Mutations in a nanobody modelled against the RNA-binding protein KhpA

The site on KhpA, an RNA-binding protein from Actinomycetota, posed a problem of mixed chemistry. Positively charged arginines surrounded hydrophobic side chains, between a histidine-bearing loop and the exposed backbone of a strand. A binder had to accommodate charge, nonpolar surface and hydrogen-bonding groups together. All structures were models, and the effect of each change on binding was assessed by computation rather than measured.

Target sequence: MAEAPAGEADGGQGLVAATLTYIAKALVEHPDDVEVSTSPGDGATTVFRLQVNNEDMGRVIGRHGRTARAIRQVTRAAAAKAGVSVYIEIVG

Starting nanobody: QVQLVETGGGLVQAGGSLRLSCATSGFTLSTQLSGWYRQAPGKERELVASIFSAEDIEYADSVKGRFTISRDNAKNTISLEMNSLKPDDTAVYYCNIRPLLRDEPDNWGQGTQVTVSS

Co-folded model of the target and the binder:
């Protein structure tokens, strides 16, 4: 097992968090309020919690929830690339 | 514990009206997509109407102008007013809640039968 990218093992979650952070900051009016945190979920799953300013919840959800769905889809693609099982929640 | 219970189905003559109600518990409706789906015998389940807010509602083309979805967050209910009913509206109608903020599956009621006779 190659541990040369030990930061890459931790950076697997880092790639997911960076992706989620980048997308959220591009969508909101208050990018400095965007925070992403992680916690253990069920089994091997990591919970990624996207915090945004409450006034930005509409932008993150989008018309008929379509933006929230797209955020999850892109984040799951990053997670698949990084080999991370994820559960995504959005809070304001 | 989450629950969805549909009421208001029944037998009605063509041109008539029914009001379906979905009692919900264990949900914060203001952050969810709420809707009504239907399934006729031999057909796939199809969207009838879905609501995120009073300004964000979608209807199937076949029911536009005849059906009205609404949501009462204080009473935890999702309603479907059905007017000018046609025999083609005959189906089992299901209440649905789709979480938007959490990575969780949709929630479904057991369904209520609507039968429109000619």
């Amino acid at each position: 097992m190659a541990e040369a990218p030990a930061g890459e093992a931790d950076g697997g979650q880092g790639l997911v968090a960076a992706t989620l952070t980048y997308i959220a900051k591009a969508l909101v009016e208050h990018p400095d309020d965007v925070e992403v945190s992680t916690s253990p979920g069920d089994g091997a799953t990591t919970v990624f919690r996207l915090q945004v300013n409450n006034e930005d919840m509409g932008r993150v959800i989008g018309r008929h929830g379509r933006t929230a769905r797209a955020i999850r889809q892109v984040t799951r693609a990053a997670a698949a690339k990084a080999g991370v099982s994820v559960y995504i929640e959005i809070v304001g | 514990q989450v629950q969805l219970v549909e009421t208001g189905g029944g037998l009605v003559q063509a041109g008539g009206s029914l009001r379906l109600s979905c009692a919900t518990s264990g949900f914060t409706l203001s952050t969810q997509l709420s809707g009504w789906y239907r399934q006729a015998p031999g057909k796939e389940r199809e969207l009838v109407a879905s609501i995120f807010s009073a300004e964000d509602i979608e209807y199937a083309d076949s029911v536009k102008g005849r059906f009205t979805i609404s949501r009462d967050n204080a009473k935890n209910t999702i309603s479907l007013e059905m007017n000018s009913l046609k025999p083609d509206d005959t189906a089992v109608y299901y209440c649905n809640i789709r979480p938007l903020l959490r990575d969780e599956p949709d929630n479904w009621g057991q369904g209520t039968q609507v039968t429109v006779s000619s």

Residues are numbered sequentially along each chain, without an antibody numbering scheme. In the starting model, the binder's CDR2 loop and Leu33 gathered around target His64. CDR3 ran along the target strand from Tyr87 to Ile90 and reached the helical Arg72 and Arg76. This design was the first lead, and each round mutated the current lead and was compared with it.

Round 1 combined L33Y and L100M, and predicted affinity was much lower. Binder Leu33 had rested against target His64, while Leu100 lay against Gly65 and hydrogen-bonded through its backbone to Arg72. The variant could not be placed reliably. A bulkier ring or a longer, more flexible chain may have fitted these close contacts poorly.

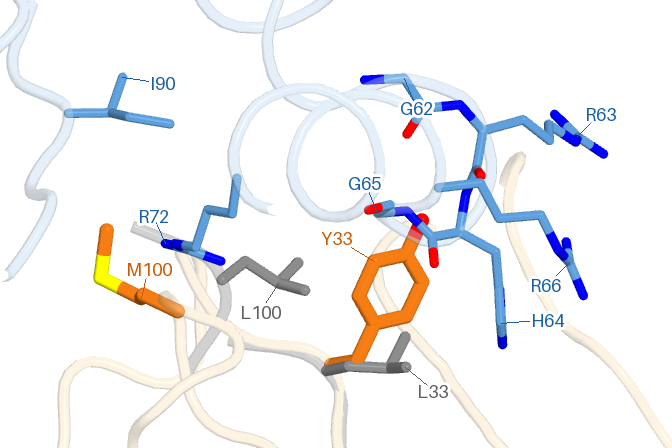
L33Y and L100M are overlaid on the lead's pose near target His64, Gly65 and Arg72, with old side chains gray, new ones orange and target residues blue. Each close-up shows one of several predicted models, with close polar atoms joined by dashes; the discussion ignores those that don't recur across predictions.

In round 2, L33F with L101F was predicted to be severely damaging. Binder Leu101 had nestled among target Met57, Ile61 and Ile90, with backbone hydrogen bonds to Ile90 and Arg72. No dependable complex emerged. Phenylalanine preserved hydrophobicity at both positions, so size or shape was the likelier difficulty.

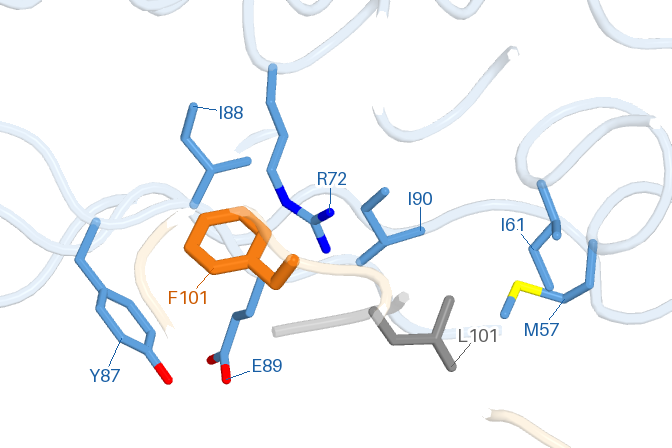
L101F is overlaid on the lead's pose beside target Met57, Ile61 and Ile90.

Round 3 paired R98E with L101F and came out far behind in the prediction. Binder Arg98 had sat near the like-charged target Arg69, so glutamate could in principle have turned repulsion into attraction. The binding mode was uncertain, however, and any benefit may have been hidden by the phenylalanine shared with round 2.

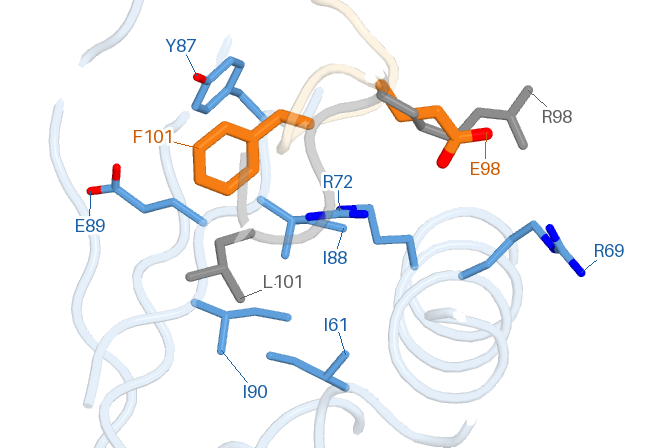
R98E and L101F are overlaid on the lead's pose near target Arg69, Ile61 and Ile90.

With I51S and R102N in round 4, predicted binding was improved. Binder position 51 only grazed target His64 before and after. Asn102 gave up the arginine's salt bridge to target Glu89, kept the backbone hydrogen bond to Arg72 and settled against Tyr87 and Glu89. A short, neutral side chain may have suited the arginine-rich surroundings better, although neither mutation was tested alone. Both were carried forward in the new lead.

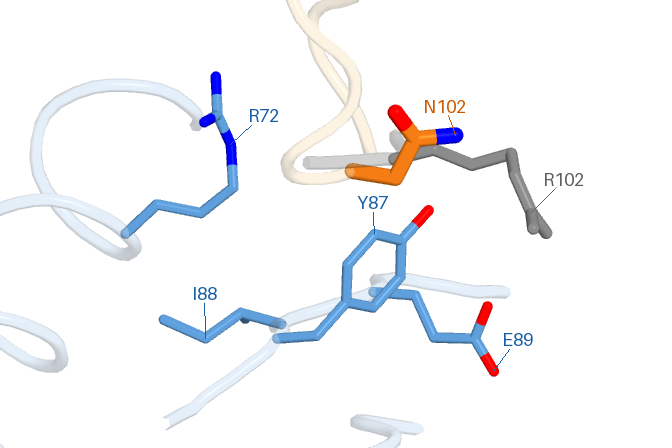
R102N is shown with target Arg72, Tyr87 and Glu89.

Round 5 introduced E58Y and L101I, which sharply reduced predicted binding. Binder Glu58 had touched target His64 and formed a salt bridge with Arg66, which tyrosine could not reproduce. Isoleucine branches nearer the backbone than leucine and may have reached less well toward target Met57, Ile61 and Ile90. No reliable model was available to check either idea.

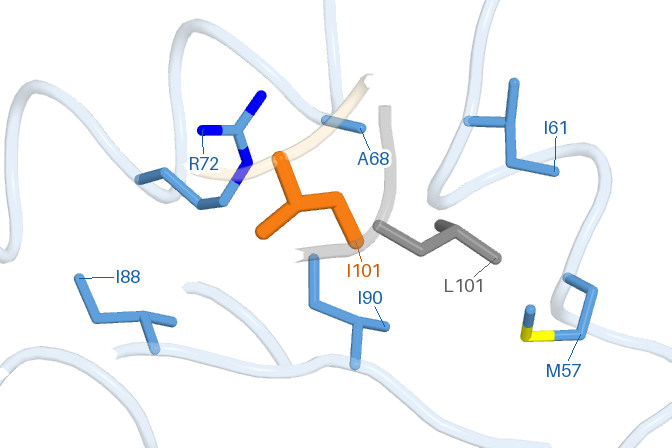
L101I is overlaid on the lead's pose among target Met57, Ile61 and Ile90.

For E58D and P99D in round 6, predicted affinity was far lower, and the position of the binder was unresolved. Aspartate kept the charge that binder Glu58 had offered target Arg66, but shortened its reach. Pro99 had scarcely met target Arg72, yet its rigid ring may have helped to shape CDR3.

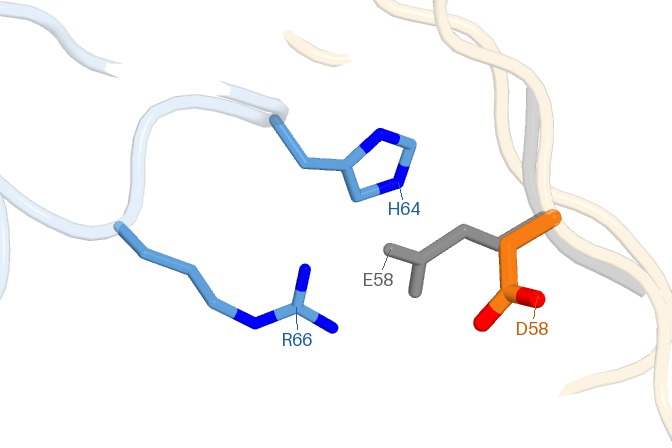
E58D is overlaid on the lead's pose beside target His64 and Arg66.

Round 7 brought T28N and the reversion N102R, and came out behind in the prediction. Binder position 28 had no lasting target contact in either form. Arg102 regained its salt bridge with target Glu89 but lost the asparagine's contacts with Tyr87 and Arg72. Target Arg72 also lost a salt bridge with binder Asp103 while gaining a hydrogen bond to the Leu101 backbone. The exchange suggested that pairing with Glu89 was worth less than the contacts it displaced.

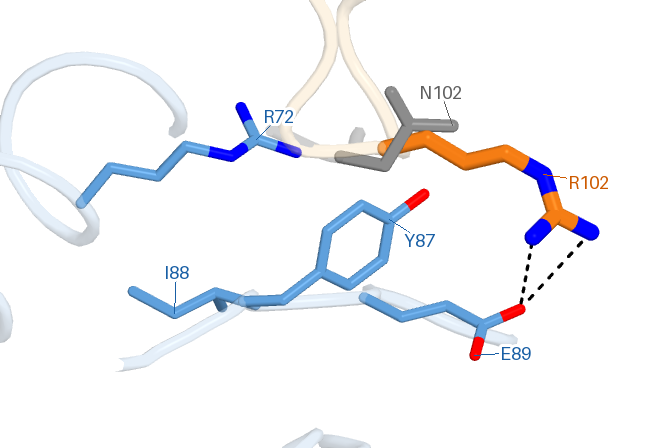
N102R is shown with target Arg72, Tyr87 and Glu89.

In round 8, S51M and D56Q together were predicted to be highly damaging, and no trustworthy pose was found. Binder Ser51 had been marginal to the interface. Asp56, by contrast, had formed a salt bridge with target Arg63 and hydrogen-bonded to the side chain and backbone of His64. The longer, neutral glutamine plausibly disturbed that arrangement.

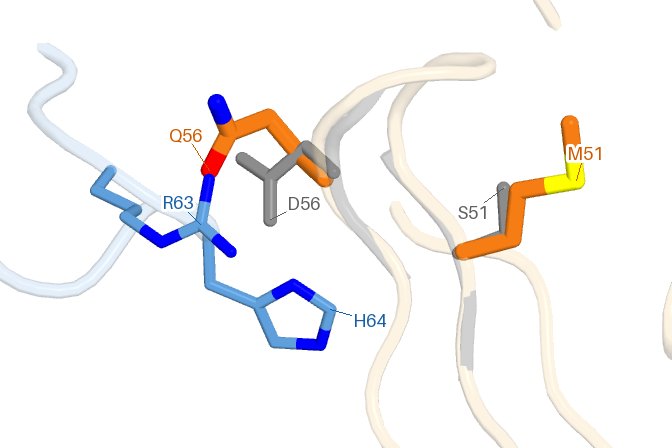
S51M and D56Q are overlaid on the lead's pose near target Arg63 and His64.

Round 9 joined F52L to N102R, and predicted binding was greatly reduced. Binder Phe52 had covered target Ile61, whereas the smaller leucine leaned on His64 instead. Arg102 only brushed the target, and the salt bridge from binder Asp56 to target Arg63 disappeared. Both CDR2 and CDR3 thus seemed to have loosened.

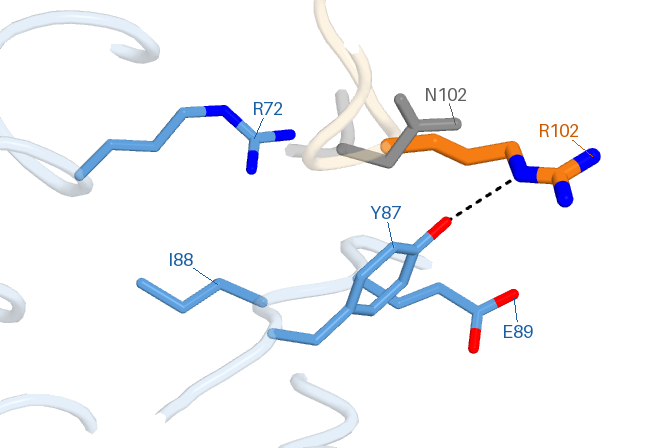
N102R is shown beside target Arg72, Tyr87 and Ile88.

S53N and N102R, in round 10, came out far behind in the prediction. Neither serine nor asparagine at binder position 53 held a steady contact. Arg102 merely skimmed target Arg72 and the strand, losing the asparagine's closer fit. The contacts did not fully explain why the loss exceeded that of round 7.

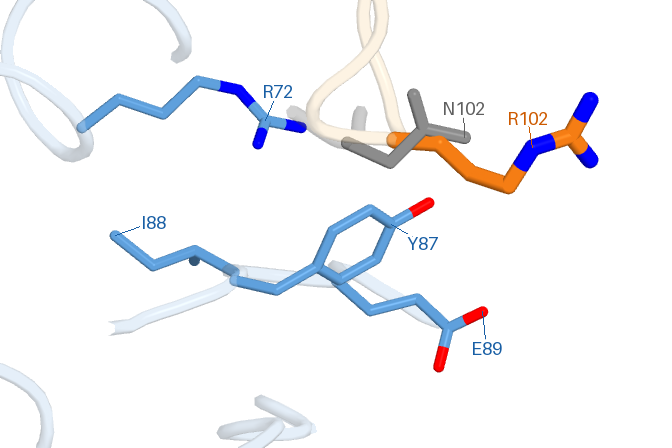
N102R is shown near target Arg72, Tyr87, Ile88 and Glu89.

Round 11 combined L101I with N102D, and predicted affinity fell steeply, with no reliable placement of the binder. Isoleucine again altered the shape offered to the target's hydrophobic patch. Aspartate, although similar in size to asparagine, would have put a negative charge beside target Glu89. Either could have unsettled the pairing of CDR3 with the strand.

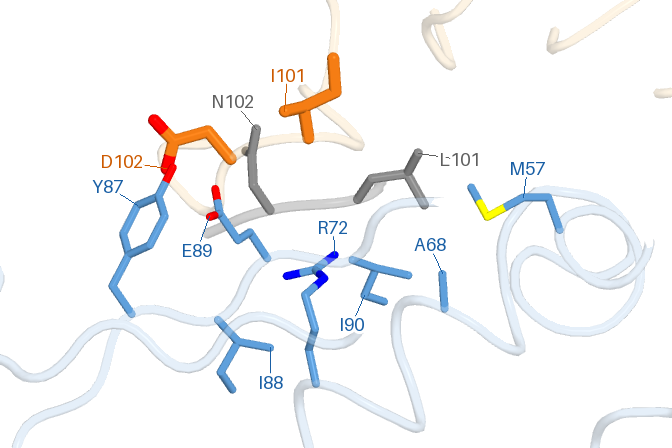
L101I and N102D are overlaid on the lead's pose near target Met57, Glu89 and Ile90.

In round 12, S51R with E58V was predicted to be advantageous. Binder Arg51, like the serine, hardly reached target His64. Val58 surrendered the salt bridge to target Arg66 but stayed against His64, and binder Ser50 now also pressed against that histidine. A snugger fit there may have outweighed the lost charge pair, though the contributions of the mutations could not be separated. This variant became the current lead.

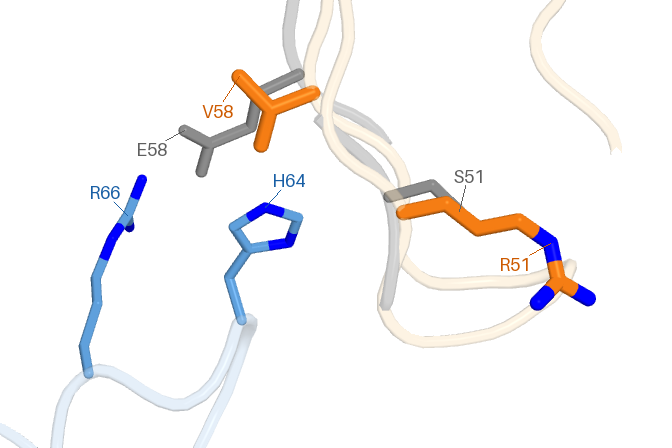
S51R and E58V are shown with target His64 and Arg66.

Round 13 applied F52L and D56I, and predicted binding was strongly reduced, leaving no credible complex. Binder Phe52 had lain on target Ile61. Asp56 no longer paired with target Arg63 in this lead but still hydrogen-bonded to His64, which an isoleucine side chain cannot do.

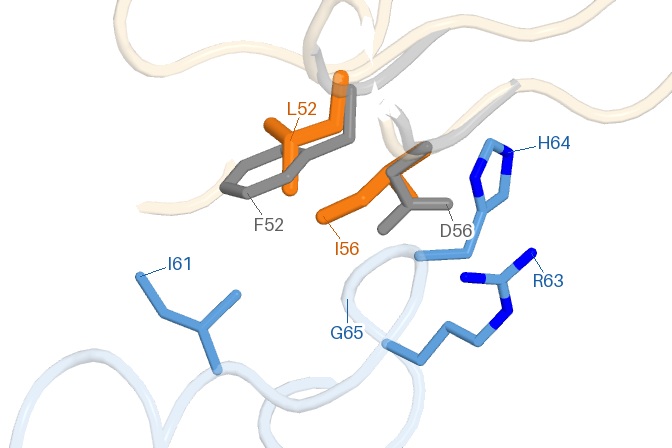
F52L and D56I are overlaid on the lead's pose near target Ile61 and His64.

With R98V and D103E in round 14, predicted affinity was much lower and the pose uncertain. Valine removed the positive charge near target Arg69. Binder Asp103 had formed salt bridges with target Arg72 and Arg76 while hydrogen-bonding to the Ile88 backbone. Glutamate kept the charge, but its extra methylene may have prevented these interactions from forming together.

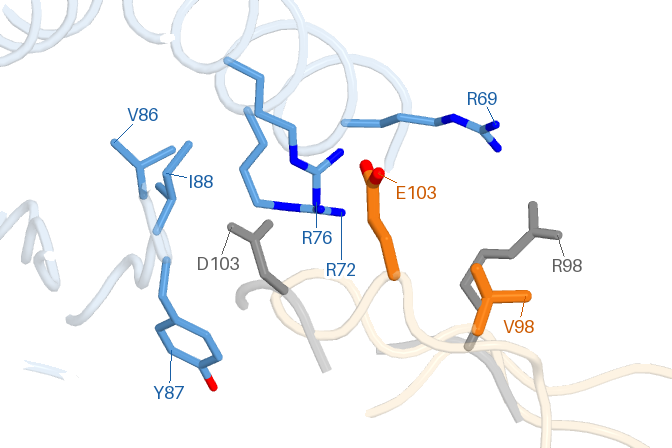
R98V and D103E are overlaid on the lead's pose near target Arg69, Arg72, Arg76 and Ile88.

Round 15 paired S50P with D56F and was predicted to be very damaging. Both original binder residues had hydrogen-bonded to target His64, and neither new side chain could do so. The nanobody adopted a different pose, with Pro50 grazing target Tyr22 and Ala26, and Phe56 against a hydrophobic surface including Ile23, Leu27, Ile71 and Val74. These new contacts apparently did not compensate.

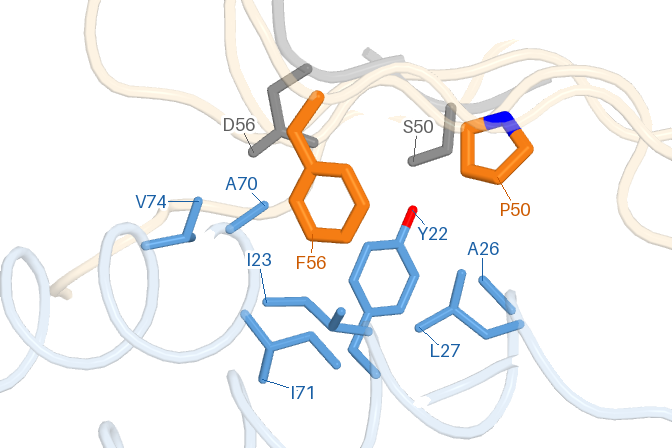
S50P and D56F are shown near target Tyr22, Ile23, Leu27 and Ile71, with the old binder laid onto the new pose.

In round 16, N102G and D103T came out far behind in the prediction and gave no dependable binding mode. Glycine removed the binder side chain that had rested on target Tyr87 and Glu89, and probably made the loop more flexible. Threonine lacked the charge that had engaged target Arg72 and Arg76.

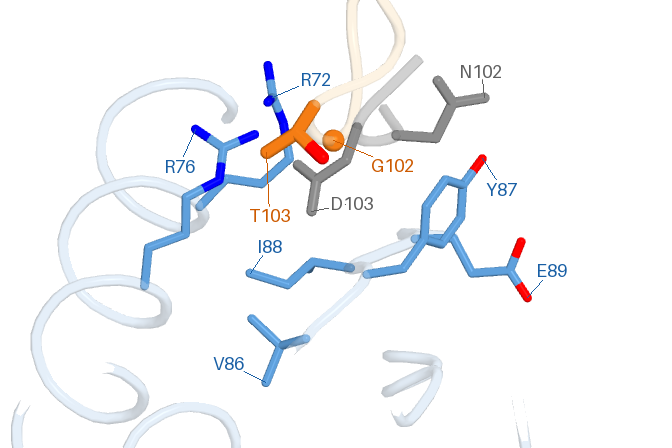
N102G and D103T are overlaid on the lead's pose near target Arg72, Arg76, Tyr87 and Glu89.

Round 17 introduced V58I and L100N, and predicted binding was greatly reduced, with no well-defined complex. Isoleucine added a little bulk where binder Val58 met target His64. Asparagine made position 100 polar, which may have been the larger disturbance where leucine had covered target Gly65.

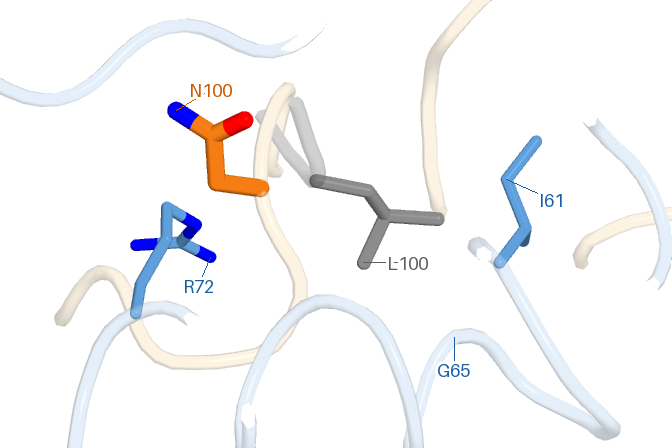
L100N is overlaid on the lead's pose near target Ile61, Gly65 and Arg72.

The round 12 variant was the best design overall, differing from the start by I51R, E58V and R102N. Its predicted affinity was higher than that of the starting nanobody, and its interface was modelled with confidence.

Final nanobody: QVQLVETGGGLVQAGGSLRLSCATSGFTLSTQLSGWYRQAPGKERELVASRFSAEDIVYADSVKGRFTISRDNAKNTISLEMNSLKPDDTAVYYCNIRPLLNDEPDNWGQGTQVTVSS

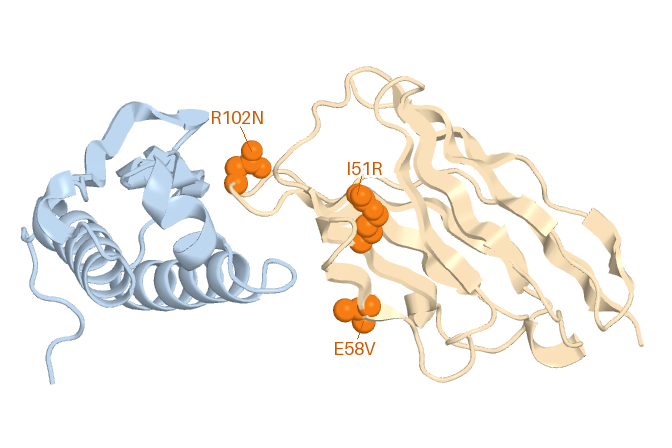
The final complex is shown with the target pale blue, the binder pale orange and side chains that differ from the start as orange spheres.

The predictions favored a CDR3 that paired with the backbone of target Ile88 and Ile90. Its preferred side chains were leucine at 100 over Gly65, leucine at 101 against Met57, Ile61 and Ile90, a small neutral amide at 102 beside Tyr87 and Glu89, and aspartate at 103 for Arg72 and Arg76, with binder Glu104 also hydrogen-bonding to Tyr87. Around target His64 they favored short hydrogen-bonding residues at binder positions 50 and 56 and compact hydrophobic ones at 33 and 58, while Phe52 covered target Ile61.

Salt bridges to target Arg66 and Glu89 were dispensable in the models. The changes to avoid were aromatic residues at 33, phenylalanine or isoleucine at 101, charged residues at 102, and replacement of binder Phe52, Asp56, Leu100 or Asp103. Because every variant carried a pair of mutations, these preferences remain inferences about individual positions.